The binder covers a patch of the target where a strand runs beside a helix, with loops at the edges and many acidic side chains among a few hydrophobic ones. The target is a predicted HicB-family nuclease of the RNase H fold from Succinivibrio dextrinosolvens, possibly one domain of it, and the binder is a 74-residue minibinder.

Target sequence: MEKDNLLKYKNYIGSIEYNLKDKVLFGKFLFIDDLISYEGETLGDLEGNFKEAVDDYLQTCAEFGKKPQKSYRGSFNIRTTPLIHHRLSYYAKAKGVSLNRLITDIFNSYIENNQKNI

Starting binder sequence: VSKISKRYTFRFDLKDPEELEELRREFKEEFRKLYPDYDVNVNILRLEDPDDARDEYILYANARRRPRRRARRQ

Computed backbone of the complex, before any changes:
Amino acid sequence: MEKDNLLKYKNYIGSIEYNLKDKVLFGKFLFIDDLISYEGETLGDLEGNFKEAVDDYLQTCAEFGKKPQKSYRGSFNIRTTPLIHHRLSYYAKAKGVSLNRLITDIFNSYIENNQKNI
Amino acid sequence: VSKISKRYTFRFDLKDPEELEELRREFKEEFRKLYPDYDVNVNILRLEDPDDARDEYILYANARRRPRRRARRQ
Repeated sequence: MEKDNLLKYKNYIGSIEYNLKDKVLFGKFLFIDDLISYEGETLGDLEGNFKEAVDDYLQTCAEFGKKPQKSYRGSFNIRTTPLIHHRLSYYAKAKGVSLNRLITDIFNSYIENNQKNI
Repeated sequence: VSKISKRYTFRFDLKDPEELEELRREFKEEFRKLYPDYDVNVNILRLEDPDDARDEYILYANARRRPRRRARRQ
């Protein structure tokens, strides 16, 4: 469960970064196209400023009639058949990878095969 | 004043994310000069209209006065 270096609030995800030039913590919203940033001198300030940035973003979207973008976290649920589940687990073990990695590779292959008509 | 907000709207025929990030950085640098004792955030939001090929953007900045945690004389 690799969540240790991310901020989360109202389904938005933000980074935690350090600017050596300005000696300040900063971050930006991840996995959306809009460019939203925040800063703070401490982690407490950074987390608070991140939450305010989310609320300001939602308020600004509402003021301009813009539908807020969603942050895609890469975690979602799949319901499949027992046969498919068993076969994928077998192939993952045979390849020496986790089930998640095998499935991610399959997803990447599908995406790449469908990119020819950009 | 503990919080200052400024908003600007632009129309661009730009789709290049690198140009938008460069613009965001330029505005952040200018706002830091105006509000040196503030934490400054500069954001760029795209206004999407599926029936209009033009891109309209909102650039807005929030500046919040830094807490007095650094008692420095230099």

Every structure and every change in binding described here is computed, not measured. Each design makes replacements in the reference, the best binder so far, which is initially the starting sequence.

Q: Binder Leu20, in the first helix, grazes target Leu35. Should Leu20Phe be a priority when choosing binders to make?

A: Not particularly; predicted binding is about unchanged. The ring settles against Leu35, but binder Arg24 and Ile44 lose their contact with it, so the changes may cancel.

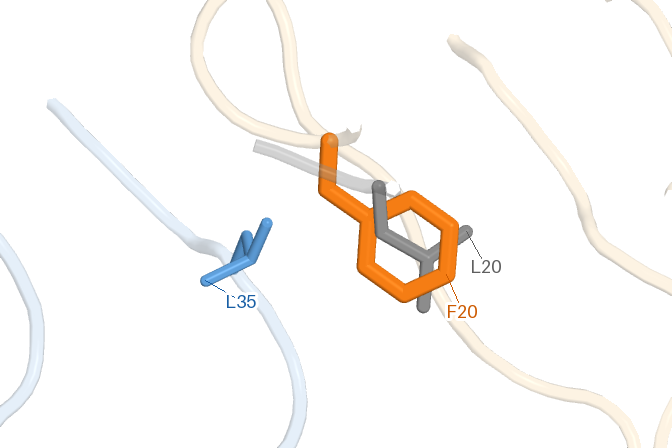
Leu20Phe beside target Leu35, with the old side chain gray, the new one orange and target residues blue. Only one of the repeated predictions is pictured each time, with dashes for its possible hydrogen bonds; the text follows the consensus of the predictions, so the two can differ.

Q: Binder Asn41, in the second strand, rests on target Tyr38. Does Asn41Glu damage the interface?

A: No, predicted binding holds. Glutamate hydrogen-bonds to target Ser37 and the backbone of Tyr38 and Glu39, but repulsion from Glu39 may offset this.

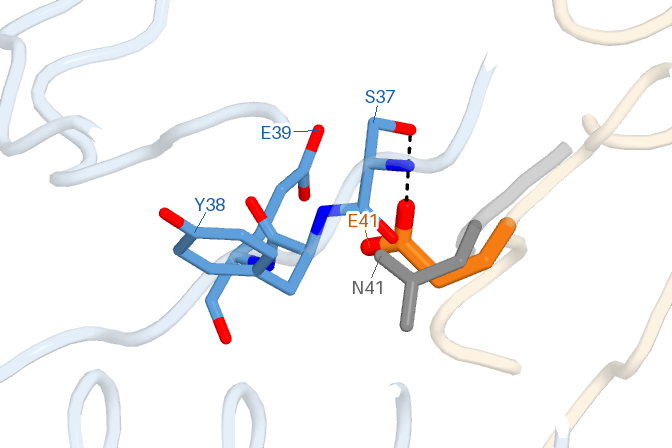
Asn41Glu with target Ser37, Tyr38 and Glu39.

Q: Binder Leu47, in the second strand, lies against target Lys66. Which binds more strongly, Leu47Ala or the reference?

A: Neither; they look equivalent in the prediction. Alanine makes no lasting target contact, suggesting that the leucine contributes little.

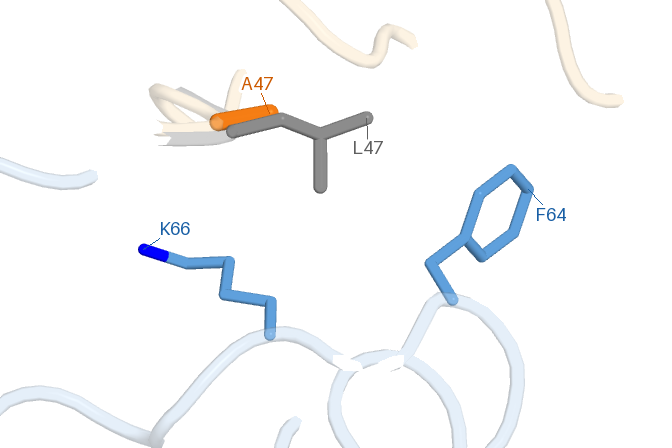
Leu47Ala with target Phe64 and Lys66.

Q: Binder Asp39, in the second strand, sits near the like-charged target Glu39, and Arg64, in the third, forms a salt bridge with target Glu52. With Asp39Tyr and Arg64Lys, would the binder be poorer?

A: No, it is predicted to be better, and this design becomes the reference. Tyrosine lies across target Glu39, Gly40 and Glu41, hydrogen-bonding to Asp45 and the Glu41 backbone. Lysine keeps the salt bridge and adds a hydrogen bond to target Asn49. Trading repulsion for a broad contact plausibly helps, though this design cannot separate the two replacements.

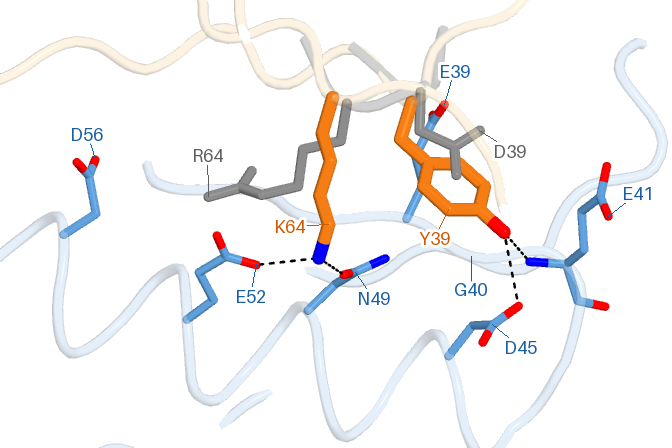
Asp39Tyr and Arg64Lys with target Glu39, Gly40, Glu41, Asp45, Asn49, Glu52 and Asp56.

Q: Binder Ile58, in the third strand, touches target Phe64. Would Ile58Phe compromise the binder's hold?

A: Unlikely; the predicted hold stays much the same. The ring also reaches target Thr60, but binder Leu45 loses target Ile36, perhaps leaving no net gain.

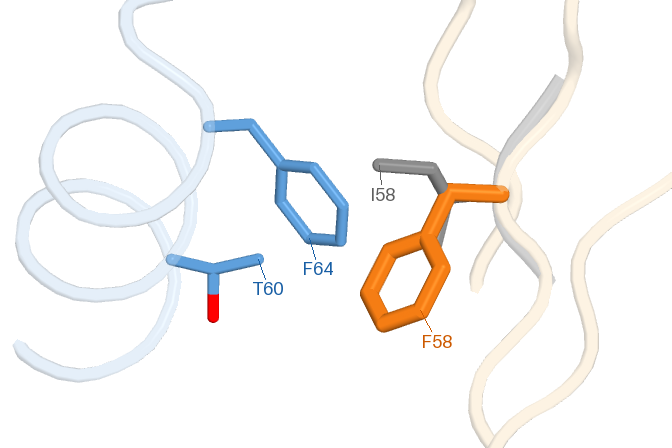
Ile58Phe with target Thr60 and Phe64.

Q: Binder Arg66, in a loop, forms a salt bridge with target Glu41. Does Arg66Lys raise binding?

A: It does in the prediction, and the replacement joins the reference. Lysine keeps the bridge and also lies against Glu41, while binder Tyr39 gains packing against target Asp45. The slimmer side chain may let both fit more closely.

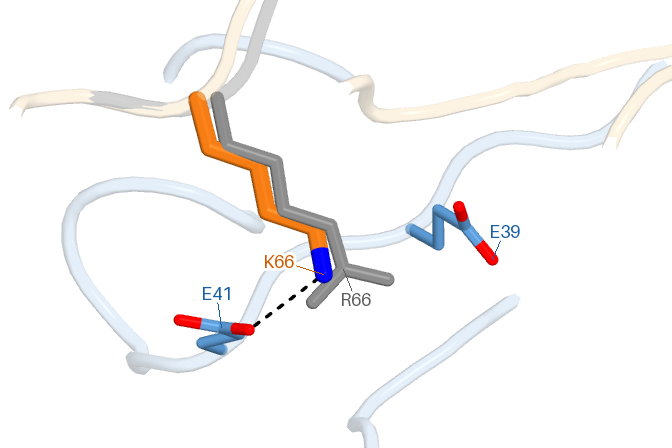
Arg66Lys with target Glu39 and Glu41.

Q: Binder Ser5, in the first strand, has no stable contact with the target. Does Ser5Lys deserve priority?

A: There is no particular reason, as computed binding hardly moves. Lysine forms a salt bridge with target Asp56, but such a pair may gain little over contact with water.

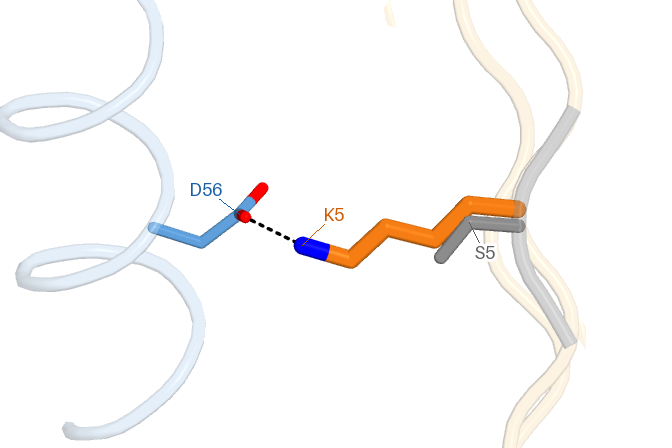
Ser5Lys with target Asp56.

Q: Binder Asn41 now hydrogen-bonds to the backbone of target Ser37. Does Asn41Gly harm the interface?

A: No, binding is expected to hold. Glycine only brushes Ser37. Since asparagine, glutamate and glycine fare alike, this side chain seems dispensable.

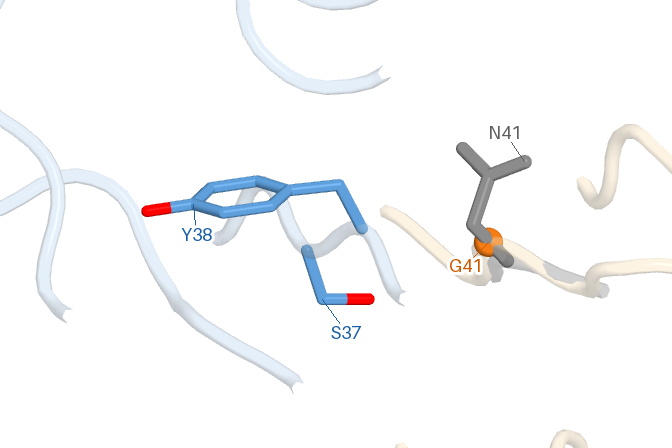
Asn41Gly with target Ser37 and Tyr38.

Q: Binder Arg69, in a loop, makes only glancing contact with target Glu41. How does Arg69Glu rank against the reference?

A: The two are predicted to bind about equally. The new acid sits near Glu41, but a flexible loop can probably accommodate the repulsion.

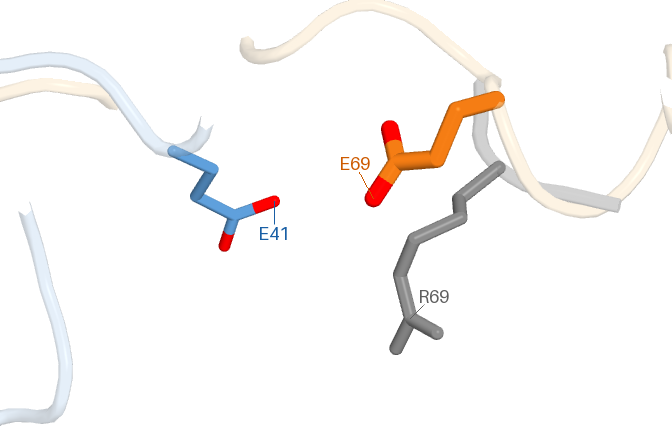
Arg69Glu with target Glu41.

Q: Binder Tyr60, in the third strand, leans on target Thr60. Suppose Tyr60Leu were present: would the binder be poorer?

A: No, it is modelled as about as good. Leucine still covers Thr60, which apparently suffices, although binder Asn62 loses its hydrogen bond to target Asp56.

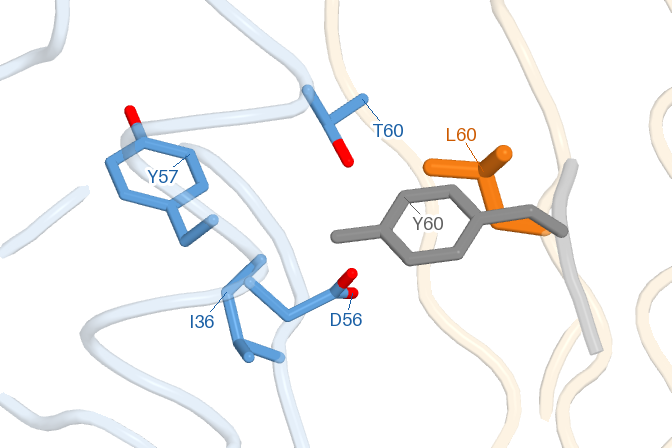
Tyr60Leu with target Ile36, Asp56, Tyr57 and Thr60.

Q: Binder Arg24, in the first helix, hydrogen-bonds to target Ser37 and lies near the positive target Lys28. Would Arg24Gln loosen the hold?

A: Unlikely; the hold is predicted to tighten, and the reference takes on this replacement. Glutamine rests on target Leu35, as binder Glu21 now does. Binder Arg7 gains a salt bridge to target Asp56 and Thr9 meets target Phe64, while Ile44 and Leu47 lose some packing. Relief of repulsion is a likely reason: even an acidic surface has positive spots.

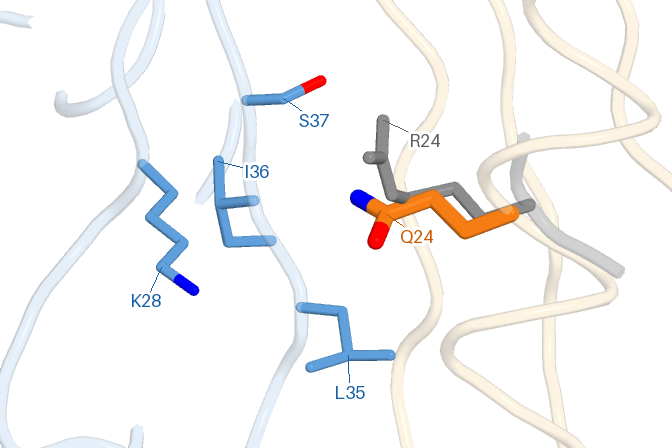
Arg24Gln with target Lys28, Leu35, Ile36 and Ser37.

Q: Binder Ile44, in the second strand, pairs backbone to backbone with target Leu35. Does Ile44Glu strengthen binding?

A: It doesn't; it lowers predicted binding. The pairing survives and glutamate touches Leu35, but binder Thr9 and Glu21 lose their hydrophobic partners. A charged residue probably suits this spot less than isoleucine, which also favors strand structure.

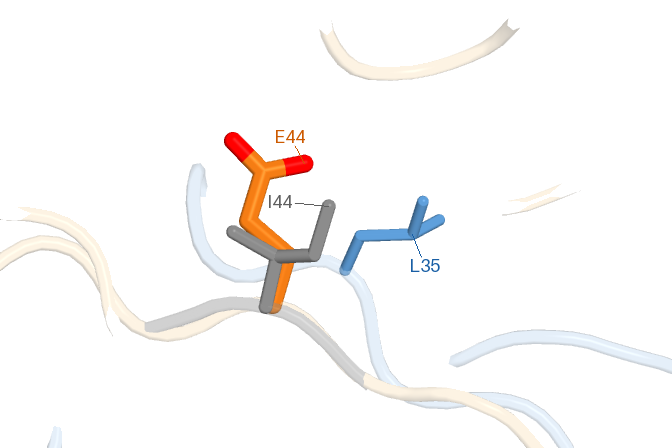
Ile44Glu with target Leu35.

Q: The backbone of binder Val42, in the second strand, hydrogen-bonds to target Ser37, and binder Tyr60 contacts target Thr60. Should Val42Tyr with Tyr60Leu be prioritized?

A: No, set it aside; predicted binding falls sharply. Both positions keep those partners, but binder Arg7 loses target Asp56 and Thr60, and Thr9 loses target Phe64. Tyr60Leu alone was tolerated in an earlier reference, so suspicion falls on the bulky Tyr42 or the combination.

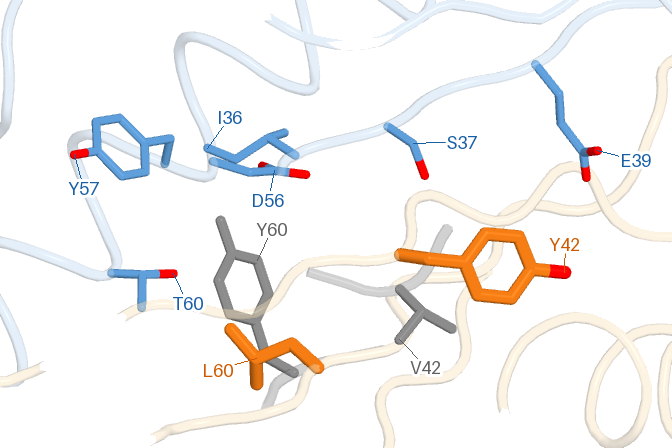
Val42Tyr and Tyr60Leu with target Ile36, Ser37, Glu39, Asp56, Tyr57 and Thr60.

Q: Binder Arg7, in the first strand, bonds to target Asp56 and Thr60, while Arg46, in the second, bonds through its backbone to target Asp34 and Lys66. Do Arg7Lys and Arg46Phe together damage the interface?

A: Yes, predicted binding suffers. Lysine leaves both partners for target Glu63, while phenylalanine keeps the backbone bonds and touches target Asp33. Arginine's forked tip may be better at holding two partners, but either replacement could be responsible.

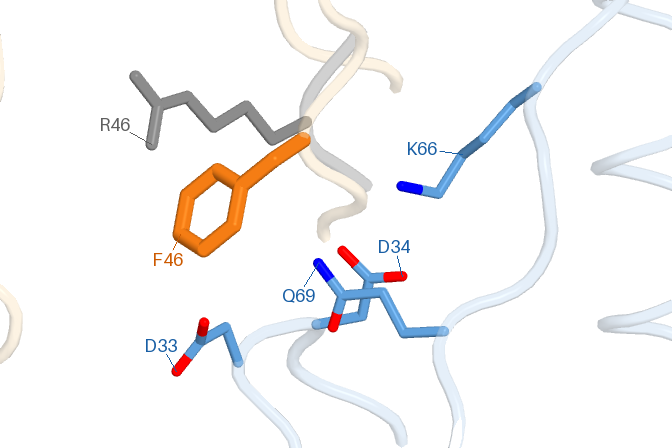
Arg46Phe with target Asp33, Asp34, Lys66 and Gln69.

Q: Binder Tyr39 spans target Glu39, Gly40, Glu41 and Asp45. Which is stronger, Tyr39Asn or the reference?

A: The reference, by a wide predicted margin. Asparagine makes no lasting contact, and binder Val40 and Val42 lose their backbone bonds to the target strand. Since asparagine is neutral, tyrosine evidently does more than remove the original negative charge; its ring and hydroxyl probably anchor this end of the strand.

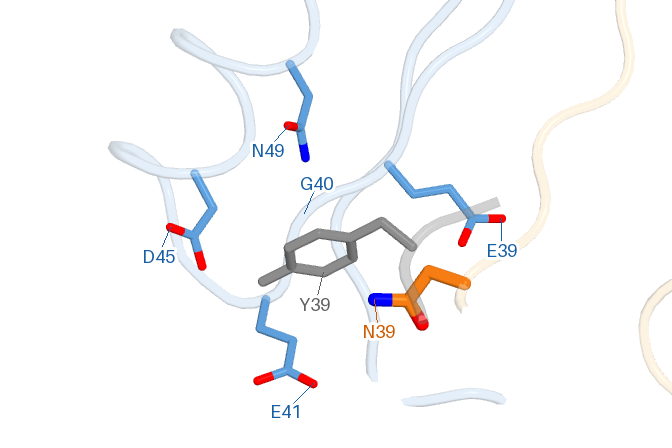
Tyr39Asn with target Glu39, Gly40, Glu41, Asp45 and Asn49.

Q: Binder Arg32, in the first helix, forms a salt bridge with target Glu39. Would Arg32Glu make a poorer binder?

A: Yes, a poorer one by prediction. Attraction to Glu39 becomes repulsion, the likely cause, and binder Gln24 and Val42 also lose contacts.

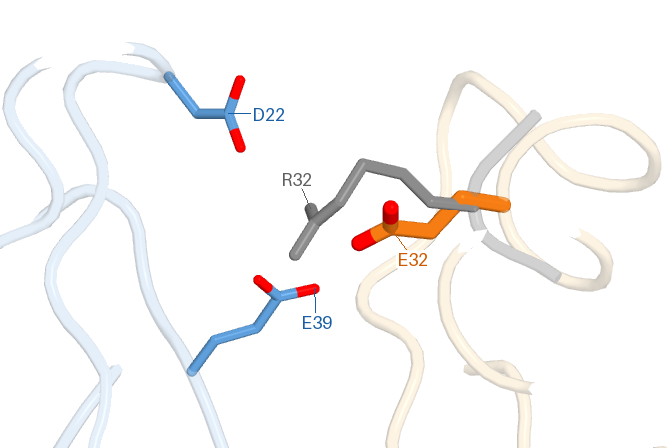
Arg32Glu with target Asp22 and Glu39.

Q: Binder Ser2, in a loop, just skims target Glu52. Would Ser2His weaken the hold?

A: Unlikely; the computed hold is about the same. Histidine finds no stable partner, so this position probably matters little.

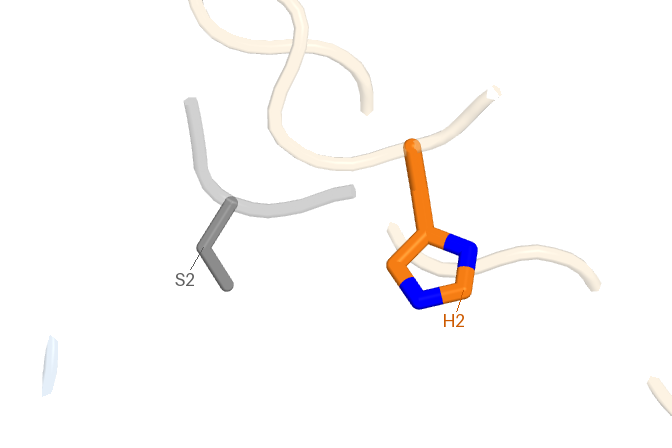
Ser2His, with the old binder laid onto the new pose and no target residue close enough to draw.

Q: The backbone of binder Arg46 bonds to target Asp34 and Lys66, and binder Ile58 touches target Phe64. Do Arg46Leu and Ile58Val together raise binding?

A: They don't; predicted binding is flat. All these contacts persist, suggesting that position 46 works mainly through its backbone and that valine is large enough at 58.

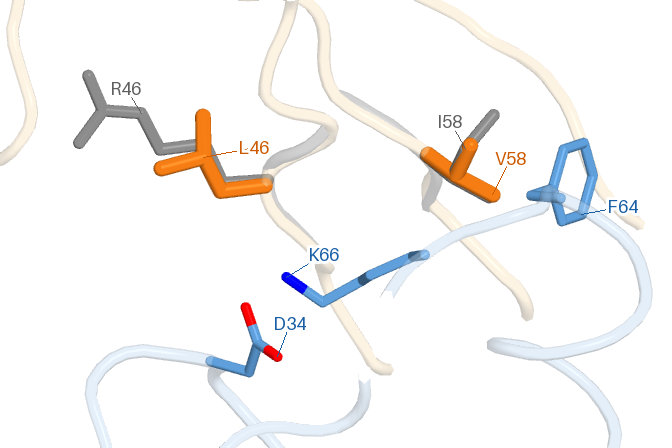
Arg46Leu and Ile58Val with target Asp34, Phe64 and Lys66.

The best design overall carries Arg24Gln, Asp39Tyr, Arg64Lys and Arg66Lys. It is predicted to bind far better than the start, with a confidently modelled interface.

Final binder sequence: VSKISKRYTFRFDLKDPEELEELQREFKEEFRKLYPDYYVNVNILRLEDPDDARDEYILYANAKRKPRRRARRQ

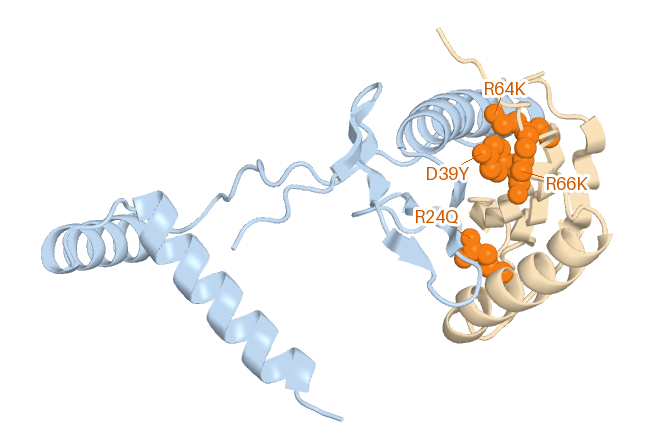
The whole final complex, with the target pale blue, the binder pale orange and side chains that differ from the start as orange spheres.

The predictions favor a binder whose second strand runs along the target's strand and adjoining loop, held by backbone bonds from positions 40, 42, 44 and 46. The clearest side-chain preference is tyrosine at 39, covering target Glu39 to Glu41 and reaching Asp45. Valine at 42 and isoleucine at 44 are worth keeping, as is hydrophobic cover of the target helix from 45, 58 and 60, although the last two tolerate some change in size.

Charge is best matched locally: arginine at 32 for target Glu39, lysine at 66 for Glu41, a positive residue at 64 for Glu52, probably arginine at 7 for Asp56, and neutral glutamine at 24 near Lys28. The predictions argue against acids at 32 and 44, a short side chain at 39 and, less certainly, a bulky ring at 42. The replacements tried at binder positions 2, 5, 20, 41, 47 and 69 make little predicted difference, even when they add contacts.